# Minibinder mutations against B1L550

Target, UniProt B1L550: MRLPEELLERARDIHSEAPSHRIKLDRVGSFGLKVPVEFKGFLLLAEADVWVSLPEGRRGVDLSRQVEAIYELSNPPKDPFSLCREAAISLLEKLNYADSSGVSIRFDAPLQDGESLKYYGVEISSIASDEIINKIRVEILGMTACPCTAELIRAYKSSEIAATHTQRSLGILEVSTKAEHPDPDKLASIIERAMSSPLRTYTKRPDEGGLVIRSLSNARLAEDVVREMIHLFLEEFGHLPEDTHILAAVRSMESVHMHDIYAERSFSLDEIRKEISSH

Starting minibinder: GEIRVTVEIEKDGKRIRFLYRFTSPEELEKALKEIIRIIEMKGADRVRITVEASSEEAARRLADKLRELAERLGYDEIEVRREGNRFTVEAERE

Computed backbone of the complex, before any changes:
Amino acid sequence: MRLPEELLERARDIHSEAPSHRIKLDRVGSFGLKVPVEFKGFLLLAEADVWVSLPEGRRGVDLSRQVEAIYELSNPPKDPFSLCREAAISLLEKLNYADSSGVSIRFDAPLQDGESLKYYGVEISSIASDEIINKIRVEILGMTACPCTAELIRAYKSSEIAATHTQRSLGILEVSTKAEHPDPDKLASIIERAMSSPLRTYTKRPDEGGLVIRSLSNARLAEDVVREMIHLFLEEFGHLPEDTHILAAVRSMESVHMHDIYAERSFSLDEIRKEISSH
Amino acid sequence: GEIRVTVEIEKDGKRIRFLYRFTSPEELEKALKEIIRIIEMKGADRVRITVEASSEEAARRLADKLRELAERLGYDEIEVRREGNRFTVEAERE
């Protein structure tokens, strides 16, 4: 059933009224929207959130215009990074009472893994005001091998037994910058290269043996995985603006413990360069 | 080398500023396409694009490309300013 359009002339415009309590709101939006995206030749289903700020003198947000802003840009499907930034700008245009807008987009990114695919988590956001701040978080699983146990076993049985406990570890890189979003595949590669070994969707026995040997030969403390992630990040993305902020972290699901180990460092590019150059 | 692009667009007194940092020609082409879409979506009456590169020749070629782009988008007052390896393309329309 569709109501007559003429009723709009008689009904109050609730959204444009002043509220009883004149309090600005930071985020008013539509969350959990399903949007199609095209990522490196793949058509993916992503989840998006859209929002705007609301000034203290306006009662409500035109929520259908928010959905329209991102929906219009998502058909036909396109690159999620361009979609994210363009939708943030479109929100400010369509909702001209807002001082800022935001868009976040979440999807599982495919990554070539031999003859197969594997997936890693990506969340991007863009916050627009008189500038755009772009954020990306990448999460990917890898394998870590404990160097402490490896050394103890070597000492016990010499070279007859090469062993240590290994586990899946979640590597995290999060980047907030005024420049465009970093390439998520490069971030995922940094995380995997910092681990003892990447994880595979499957392996044949000769390849699996090589993977295990790599892991044991490249045993690393969680702390050193984070340090290596930072080192590799600076090699690849040191060109980003000086006030770019990074979080590098590892959560290791230690196979011999009832609990996880966690290591983290957050920094700006300016901060880390000063720290490194002081040595 | 590294190329730095700062874009500032304005419509009816409201301004938005965004940045690009890249090291490859592929990144440049993607950035230019996005800049065009944003300019068209906002309907900007004023655009300022600042380009800085490691070589003056690279920055000049990009600035020339941006001037041509502004002409195609219908801007009628276009100024290019030069400060070493830094070029600023400023475009306005009614």
């Amino acid at each position: 059933m569709r109501l007559p359009e003429e009723l709009l002339e008689r009904a109050r415009d609730i959204h444009s009224e002043a509220p009883s309590h004149r309090i600005k709101l930071d985020r008013v939006g539509s969350f959990g929207l399903k949007v199609p995206v095209e990522f490196k030749g793949f058509l993916l289903l992503a989840e998006a959130d859209v929002w705007v700020s609301l000034p203290e003198g306006r009662r409500g947000v035109d929520l259908s215009r928010q959905v329209e802003a991102i929906y219009e840009l998502s058909n036909p499907p396109k690159d999620p990074f361009s979609l994210c930034r363009e939708a943030a700008i479109s929100l400010l245009e369509k909702l001209n009472y807002a001082d800022s807008s935001g868009v976040s987009i979440r999807f599982d990114a495919p990554l070539q893994d031999g003859e197969s695919l594997k997936y890693y988590g990506v969340e991007i956001s863009s916050i627009a005001s008189d500038e755009i701040i772009n954020k990306i978080r990448v999460e990917i699983l890898g394998m870590t091998a404990c160097p402490c146990t490896a050394e103890l076993i070597r000492a016990y049985k010499s070279s007859e037994i090469a062993a240590t406990h290994t586990q899946r570890s979640l590597g995290i890189l999060e980047v907030s910058t005024k420049a465009e979003h970093p390439d998520p595949d490069k971030l995922a590669s940094i995380i995997e290269r910092a681990m003892s070994s990447p994880l595979r969707t499957y392996t044949k026995r000769p390849d699996e043996g090589g993977l295990v040997i790599r892991s044991l030969s490249n045993a690393r403390l969680a702390e050193d995985v984070v340090r290596e992630m930072i080192h590799l990040f600076l090699e690849e993305f040191g060109h980003l603006p000086e006030d770019t902020h990074i979080l590098a972290a590892v959560r290791s699901m230690e196979s011999v413990h009832m609990h996880d180990i966690y290591a983290e460092r957050s920094f700006s590019l300016d901060e880390i360069r000063k720290e490194i150059s002081s040595h | 080398g590294e190329i730095r692009v700062t874009v500032e667009i304005e419509k009816d007194g409201k301004r938005i500023r965004f940045l690009y940092r890249f090291t490859s020609p592929e990144e440049l082409e993607k950035a230019l396409k996005e800049i065009i879409r944003i300019i068209e979506m906002k309907g900007a009456d004023r655009v300022r694009i600042t380009v800085e590169a490691s070589s003056e020749e690279a920055a000049r070629r990009l600035a020339d490309k941006l001037r041509e782009l502004a002409e195609r988008l219908g801007y009628d007052e276009i100024e290019v300013r030069r400060e070493g390896n830094r070029f600023t393309v400023e475009a306005e329309r009614e």

All structures and outcomes here come from a prediction model, with nothing measured in the lab.

## Arginine in place of Lys14

Lys14, on the binder's second strand, hydrogen-bonds to the backbone of target Asn96. With arginine there, the modelled interface is about as good as before. Arg14 also reaches the backbone of target Leu92 and Ala98, but losses elsewhere may offset this. The starting design remains the incumbent.

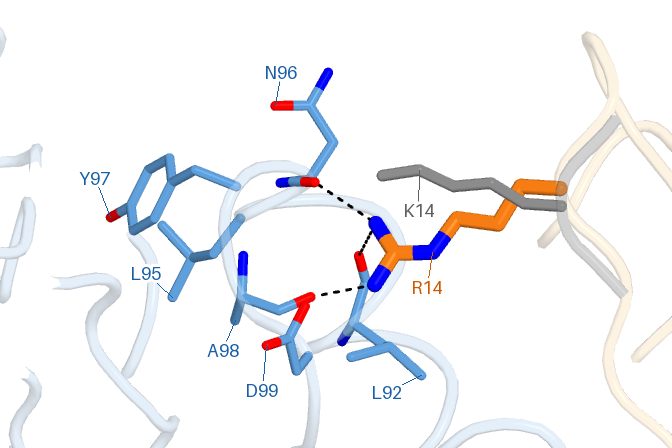
Arginine in place of Lys14 near target Leu92, Asn96 and Ala98, with the old side chain gray, the new one orange and target residues blue. Throughout, dashed lines are the polar contacts of just the one model drawn; the text counts only contacts that most of the models share.

## Methionine in place of Ile16, histidine in place of Arg21, arginine in place of Phe22

Along the same strand, Ile16 touches target Ile89 and Ile132, Arg21 meets target Ala179, Glu180 and Pro241, and Phe22 grazes that glutamate. By the model, this variant is no more likely to bind, so it is dropped. Met16 and His21 preserve the old contacts and Arg22 forms a salt bridge with target Glu180, perhaps balanced by one lost between binder Lys30 and target Asp79.

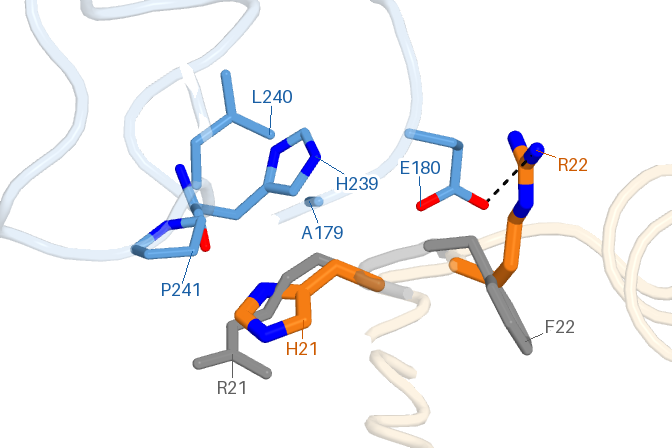
Histidine in place of Arg21 and arginine in place of Phe22, near target Glu180 and His239.

## Arginine in place of Met41, glutamate in place of Lys65

Met41, on the binder's first helix, rests against target Glu86, Ile89 and Ser90, while Lys65, on the second, has no lasting contact. The modelled interface holds level, and the incumbent stays. Arg41 shifts to target Leu73, apparently an even trade.

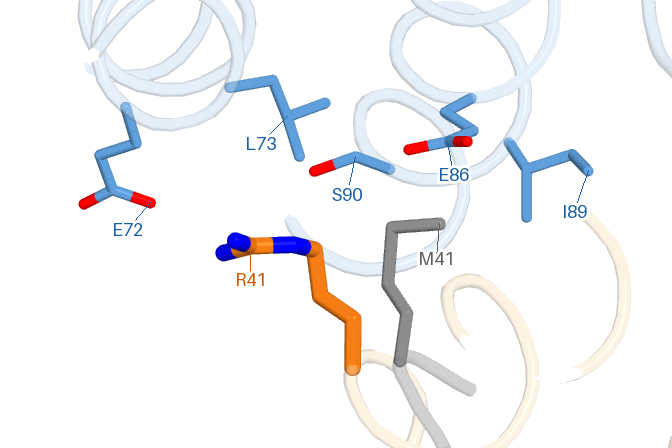
Arginine in place of Met41, near target Leu73, Glu86 and Ile89.

## Arginine in place of Met41, threonine in place of Lys42

Binder Met41 lies on the target helix bearing Ile89, and its neighbour Lys42 forms a salt bridge with target Glu93. The modelled interface improves, making this variant the incumbent.

Arg41 touches target Leu73 and pairs with Glu72, despite the target's nearby Lys94. Thr42 still meets target Glu93, while binder Ile16 and Phe18 gain hydrophobic contacts with target Leu92 and Ile89 respectively. Since Arg41 brought no gain in the previous variant, replacing Lys42 may matter, though it is not tested alone.

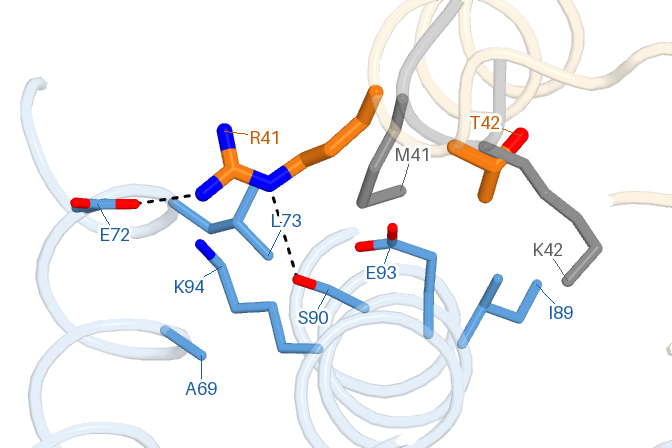
Arginine in place of Met41 and threonine in place of Lys42, near target Glu72, Leu73 and Glu93.

## Lysine in place of Arg37

Arg37, on the binder's first helix, forms a salt bridge with target Glu86, close to target Lys78. The variant is far less likely to bind, by the model, and is discarded. The binder can no longer be placed reliably. Lysine keeps the charge, so arginine's reach or its broader hydrogen-bonding group probably matters.

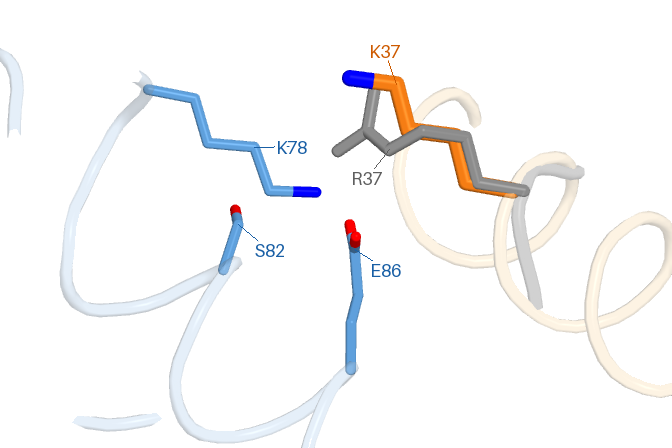
Lysine in place of Arg37, with target Lys78, Ser82 and Glu86.

## Phenylalanine in place of Ile9, valine in place of Arg21, phenylalanine in place of Thr42

Ile9, on the binder's first strand, has no stable target partner. Arg21 meets target Glu180, His239 and Pro241, and Thr42 touches target Glu93. Here the modelled interface deteriorates, so the incumbent stands.

Phe42 adds target Ile89, but Val21 trades target His239 and Pro241 for Ala179, and binder Leu19 and Tyr20 lose contacts. Bulky Phe9 may disturb the binder's own packing, although no single mutation can be blamed.

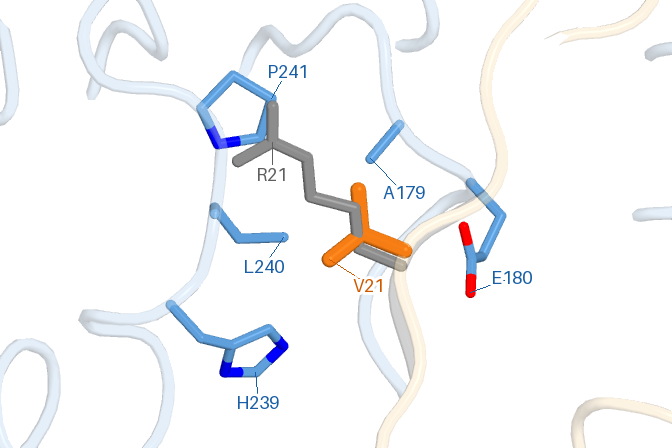
Valine in place of Arg21, near target Ala179, Glu180 and His239.

## Arginine in place of Lys14, phenylalanine in place of Thr42, isoleucine in place of Val47

Binder Lys14 bonds to the backbone of target Asn96 and Ala98, and Thr42 touches target Glu93. Val47, on the binder's third strand, makes no steady contact. The modelled interface improves greatly, and all three mutations enter the incumbent.

Arg14 keeps the backbone bonds and lies against target Leu92, Phe42 covers target Ile89 and Glu93, and binder Lys11 pairs with that glutamate. Fuller burial of this helix's hydrophobic face is a plausible reason. Yet Arg14 alone was neutral and Phe42 appeared in a losing variant, so the combination, or internal packing by Ile47, may be responsible.

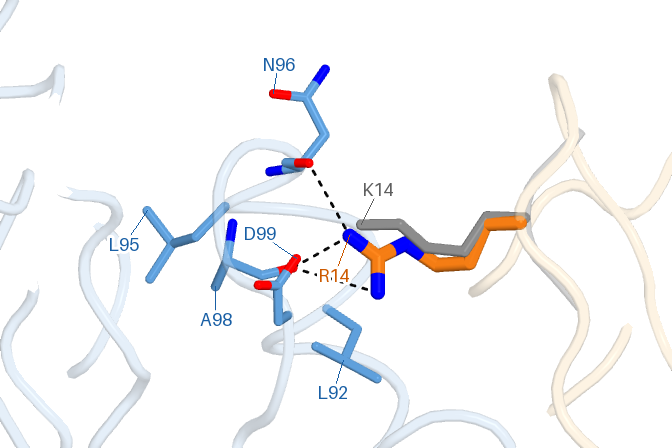
Arginine in place of Lys14, near target Leu92, Asn96 and Ala98.

## Isoleucine in place of Arg21, leucine in place of Arg41

Binder Arg21 contacts target Glu180, His239 and Pro241, and binder Arg41 contacts target Glu72 and Leu73. The predicted likelihood of binding hardly moves, and neither mutation is kept. Ile21 retains the bond to target Glu180, which uses the binder's backbone and so needs no arginine. Leu41 loses the salt bridge but touches target Leu73 and Glu86, possibly compensating.

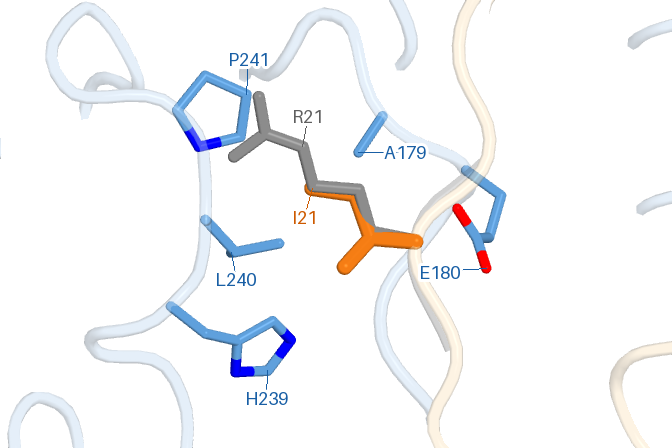
Isoleucine in place of Arg21, near target Glu180, His239 and Pro241.

## Leucine in place of Arg41, glutamate in place of Arg60, phenylalanine in place of Leu66, threonine in place of Arg81

Of these binder residues, only Arg41 steadily contacts the target, at Glu72 and Leu73. Arg60 and Leu66 sit on the binder's second helix, and Arg81 on its fourth strand. By the model, binding becomes less likely, and the variant is set aside. Leu41 makes the same contacts as in the preceding neutral variant, which suggests a cost from the other mutations that the contacts do not explain.

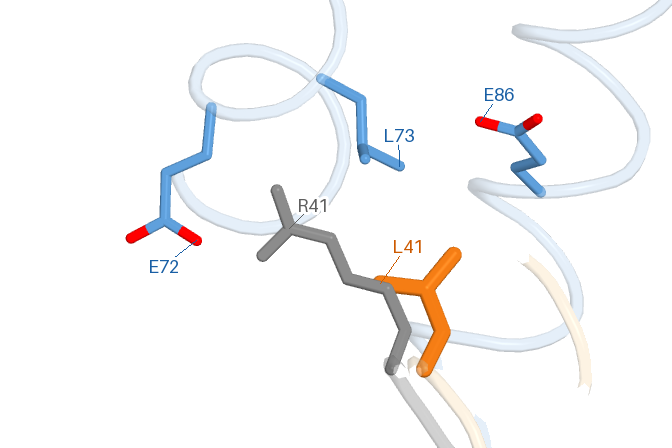
Leucine in place of Arg41, near target Glu72, Leu73 and Glu86.

## Threonine in place of both Asp45 and Arg81

These residues, on the binder's third and fourth strands, have no persistent target contact. The modelled interface is essentially unchanged, leaving the incumbent in place. Neither threonine engages the target, and a new salt bridge between binder Arg17 and target Glu131 brings no evident benefit.

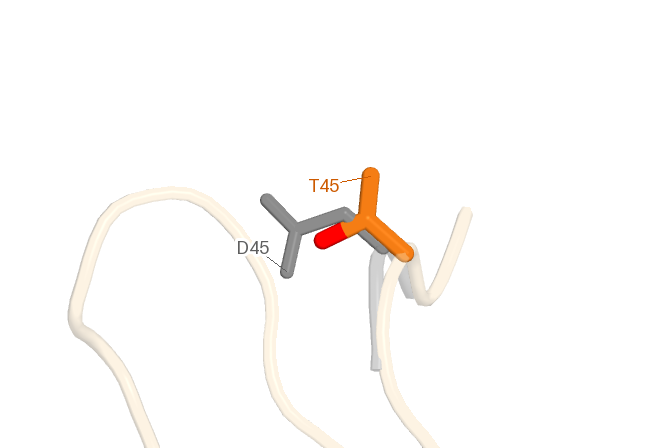
Threonine in place of Asp45, with no target residue near enough to draw.

## Methionine in place of Leu19, tyrosine in place of Ala31, leucine in place of Arg41

Leu19, on the binder's second strand, touches target Lys178 and Ala179. On the binder's first helix, Ala31 has no steady partner, while Arg41 meets target Glu72 and Leu73. The modelled interface deteriorates sharply, and the variant is rejected. No trustworthy binding arrangement emerges. Leu41 was tolerated earlier, so crowding by the much larger Tyr31 is a plausible but unproven cause.

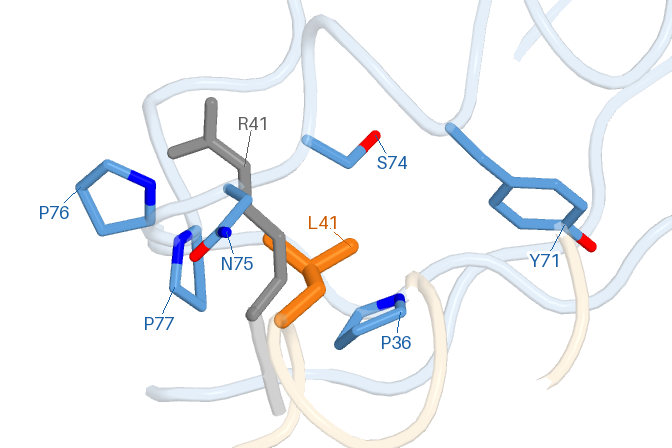
Leucine in place of Arg41, with the old binder overlaid on the new pose near target Tyr71, Ser74 and Pro76.

## Methionine in place of Leu19

Binder Leu19, against target Lys178 and Ala179, is now mutated alone. The variant is about as likely to bind, by the model, and is not adopted. Met19 keeps both contacts and adds a backbone-to-backbone hydrogen bond with target Glu180, while binder Arg41 loses its salt bridge. This tolerance points further to Tyr31 in the previous variant.

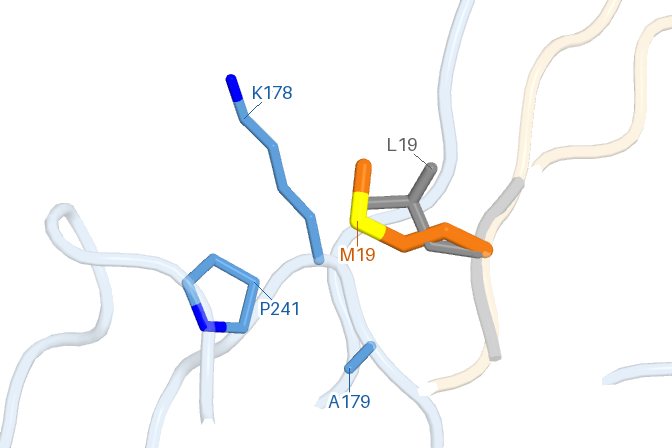
Methionine in place of Leu19, near target Lys178, Ala179 and Pro241.

## Methionine in place of Leu19, valine in place of Arg21, lysine in place of Glu27

Binder Leu19 touches target Lys178 and Ala179, and Arg21 meets target Glu180, His239 and Pro241. Glu27, on the binder's first helix, has no stable contact. This variant is more likely to bind, by the model, and becomes the incumbent.

Met19 and Val21 both bond to target Glu180 through their backbones, and lean on target Ala179 and His239 respectively. Lys27 sits near target Lys186, a like charge that would not be expected to help. Nonpolar side chains may seat the strand better together, but the contacts do not clearly explain the gain.

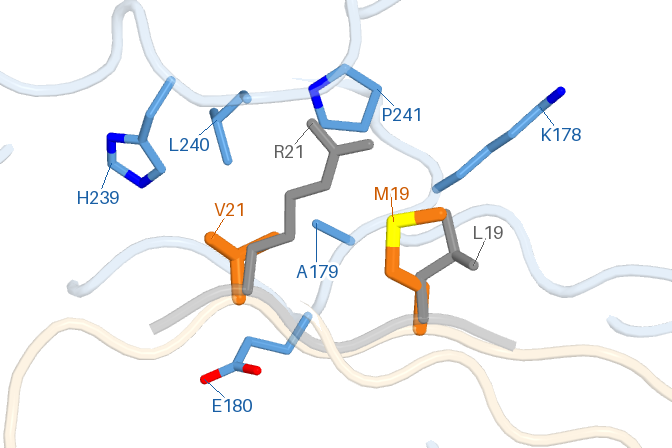
Methionine in place of Leu19 and valine in place of Arg21, near target Ala179, Glu180 and His239.

## Glutamate in place of Ala58

Ala58, on the binder's second helix, lacks a steady target partner. The modelled interface neither improves nor deteriorates appreciably, and alanine stays. Glu58 also remains out of contact, and small gains and losses elsewhere seem to cancel.

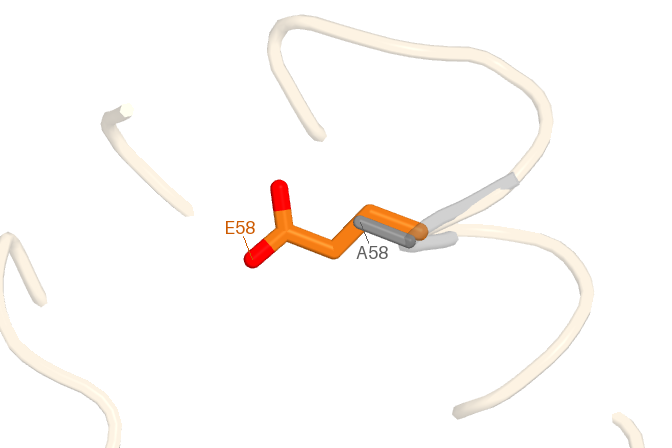
Glutamate in place of Ala58, with no target residue within drawing range.

## The final design and what the target favors

The best design carries Arg14, Met19, Val21, Lys27, Arg41, Phe42 and Ile47, and by the model it is far more likely to bind than the starting design.

Final sequence: GEIRVTVEIEKDGRRIRFMYVFTSPEKLEKALKEIIRIIERFGADRIRITVEASSEEAARRLADKLRELAERLGYDEIEVRREGNRFTVEAERE

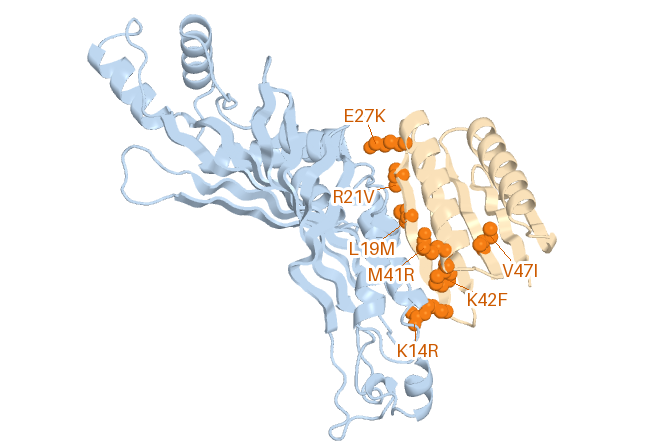
The final complex, with the target pale blue, the binder pale orange and mutated side chains as orange spheres.

The predictions favor a binder whose second strand combines backbone hydrogen bonds with nonpolar packing. Arg17 pairs with the backbone of target Asp130 and Ile132, and binder positions 19 and 21 bond to target Glu180. Both tolerate substitution, with methionine and valine in the best combination. Hydrophobic Ile16 and Phe18, joined by the binder's Phe42, cover target Ile89, Leu92 and Ile132. A long basic side chain at binder position 14 reaches the backbone of target Asn96 and Ala98.

On the binder's first helix, the predictions favor complementary charges around nonpolar Ile38: Glu34 for target Arg85, Arg37 for target Glu86 and, less strictly, Arg41 for target Glu72. They argue most clearly against lysine at binder position 37. More tentatively, they discourage bulky aromatics at binder positions 9, 31 and 66, which appear only alongside other mutations, and always in variants that fare worse.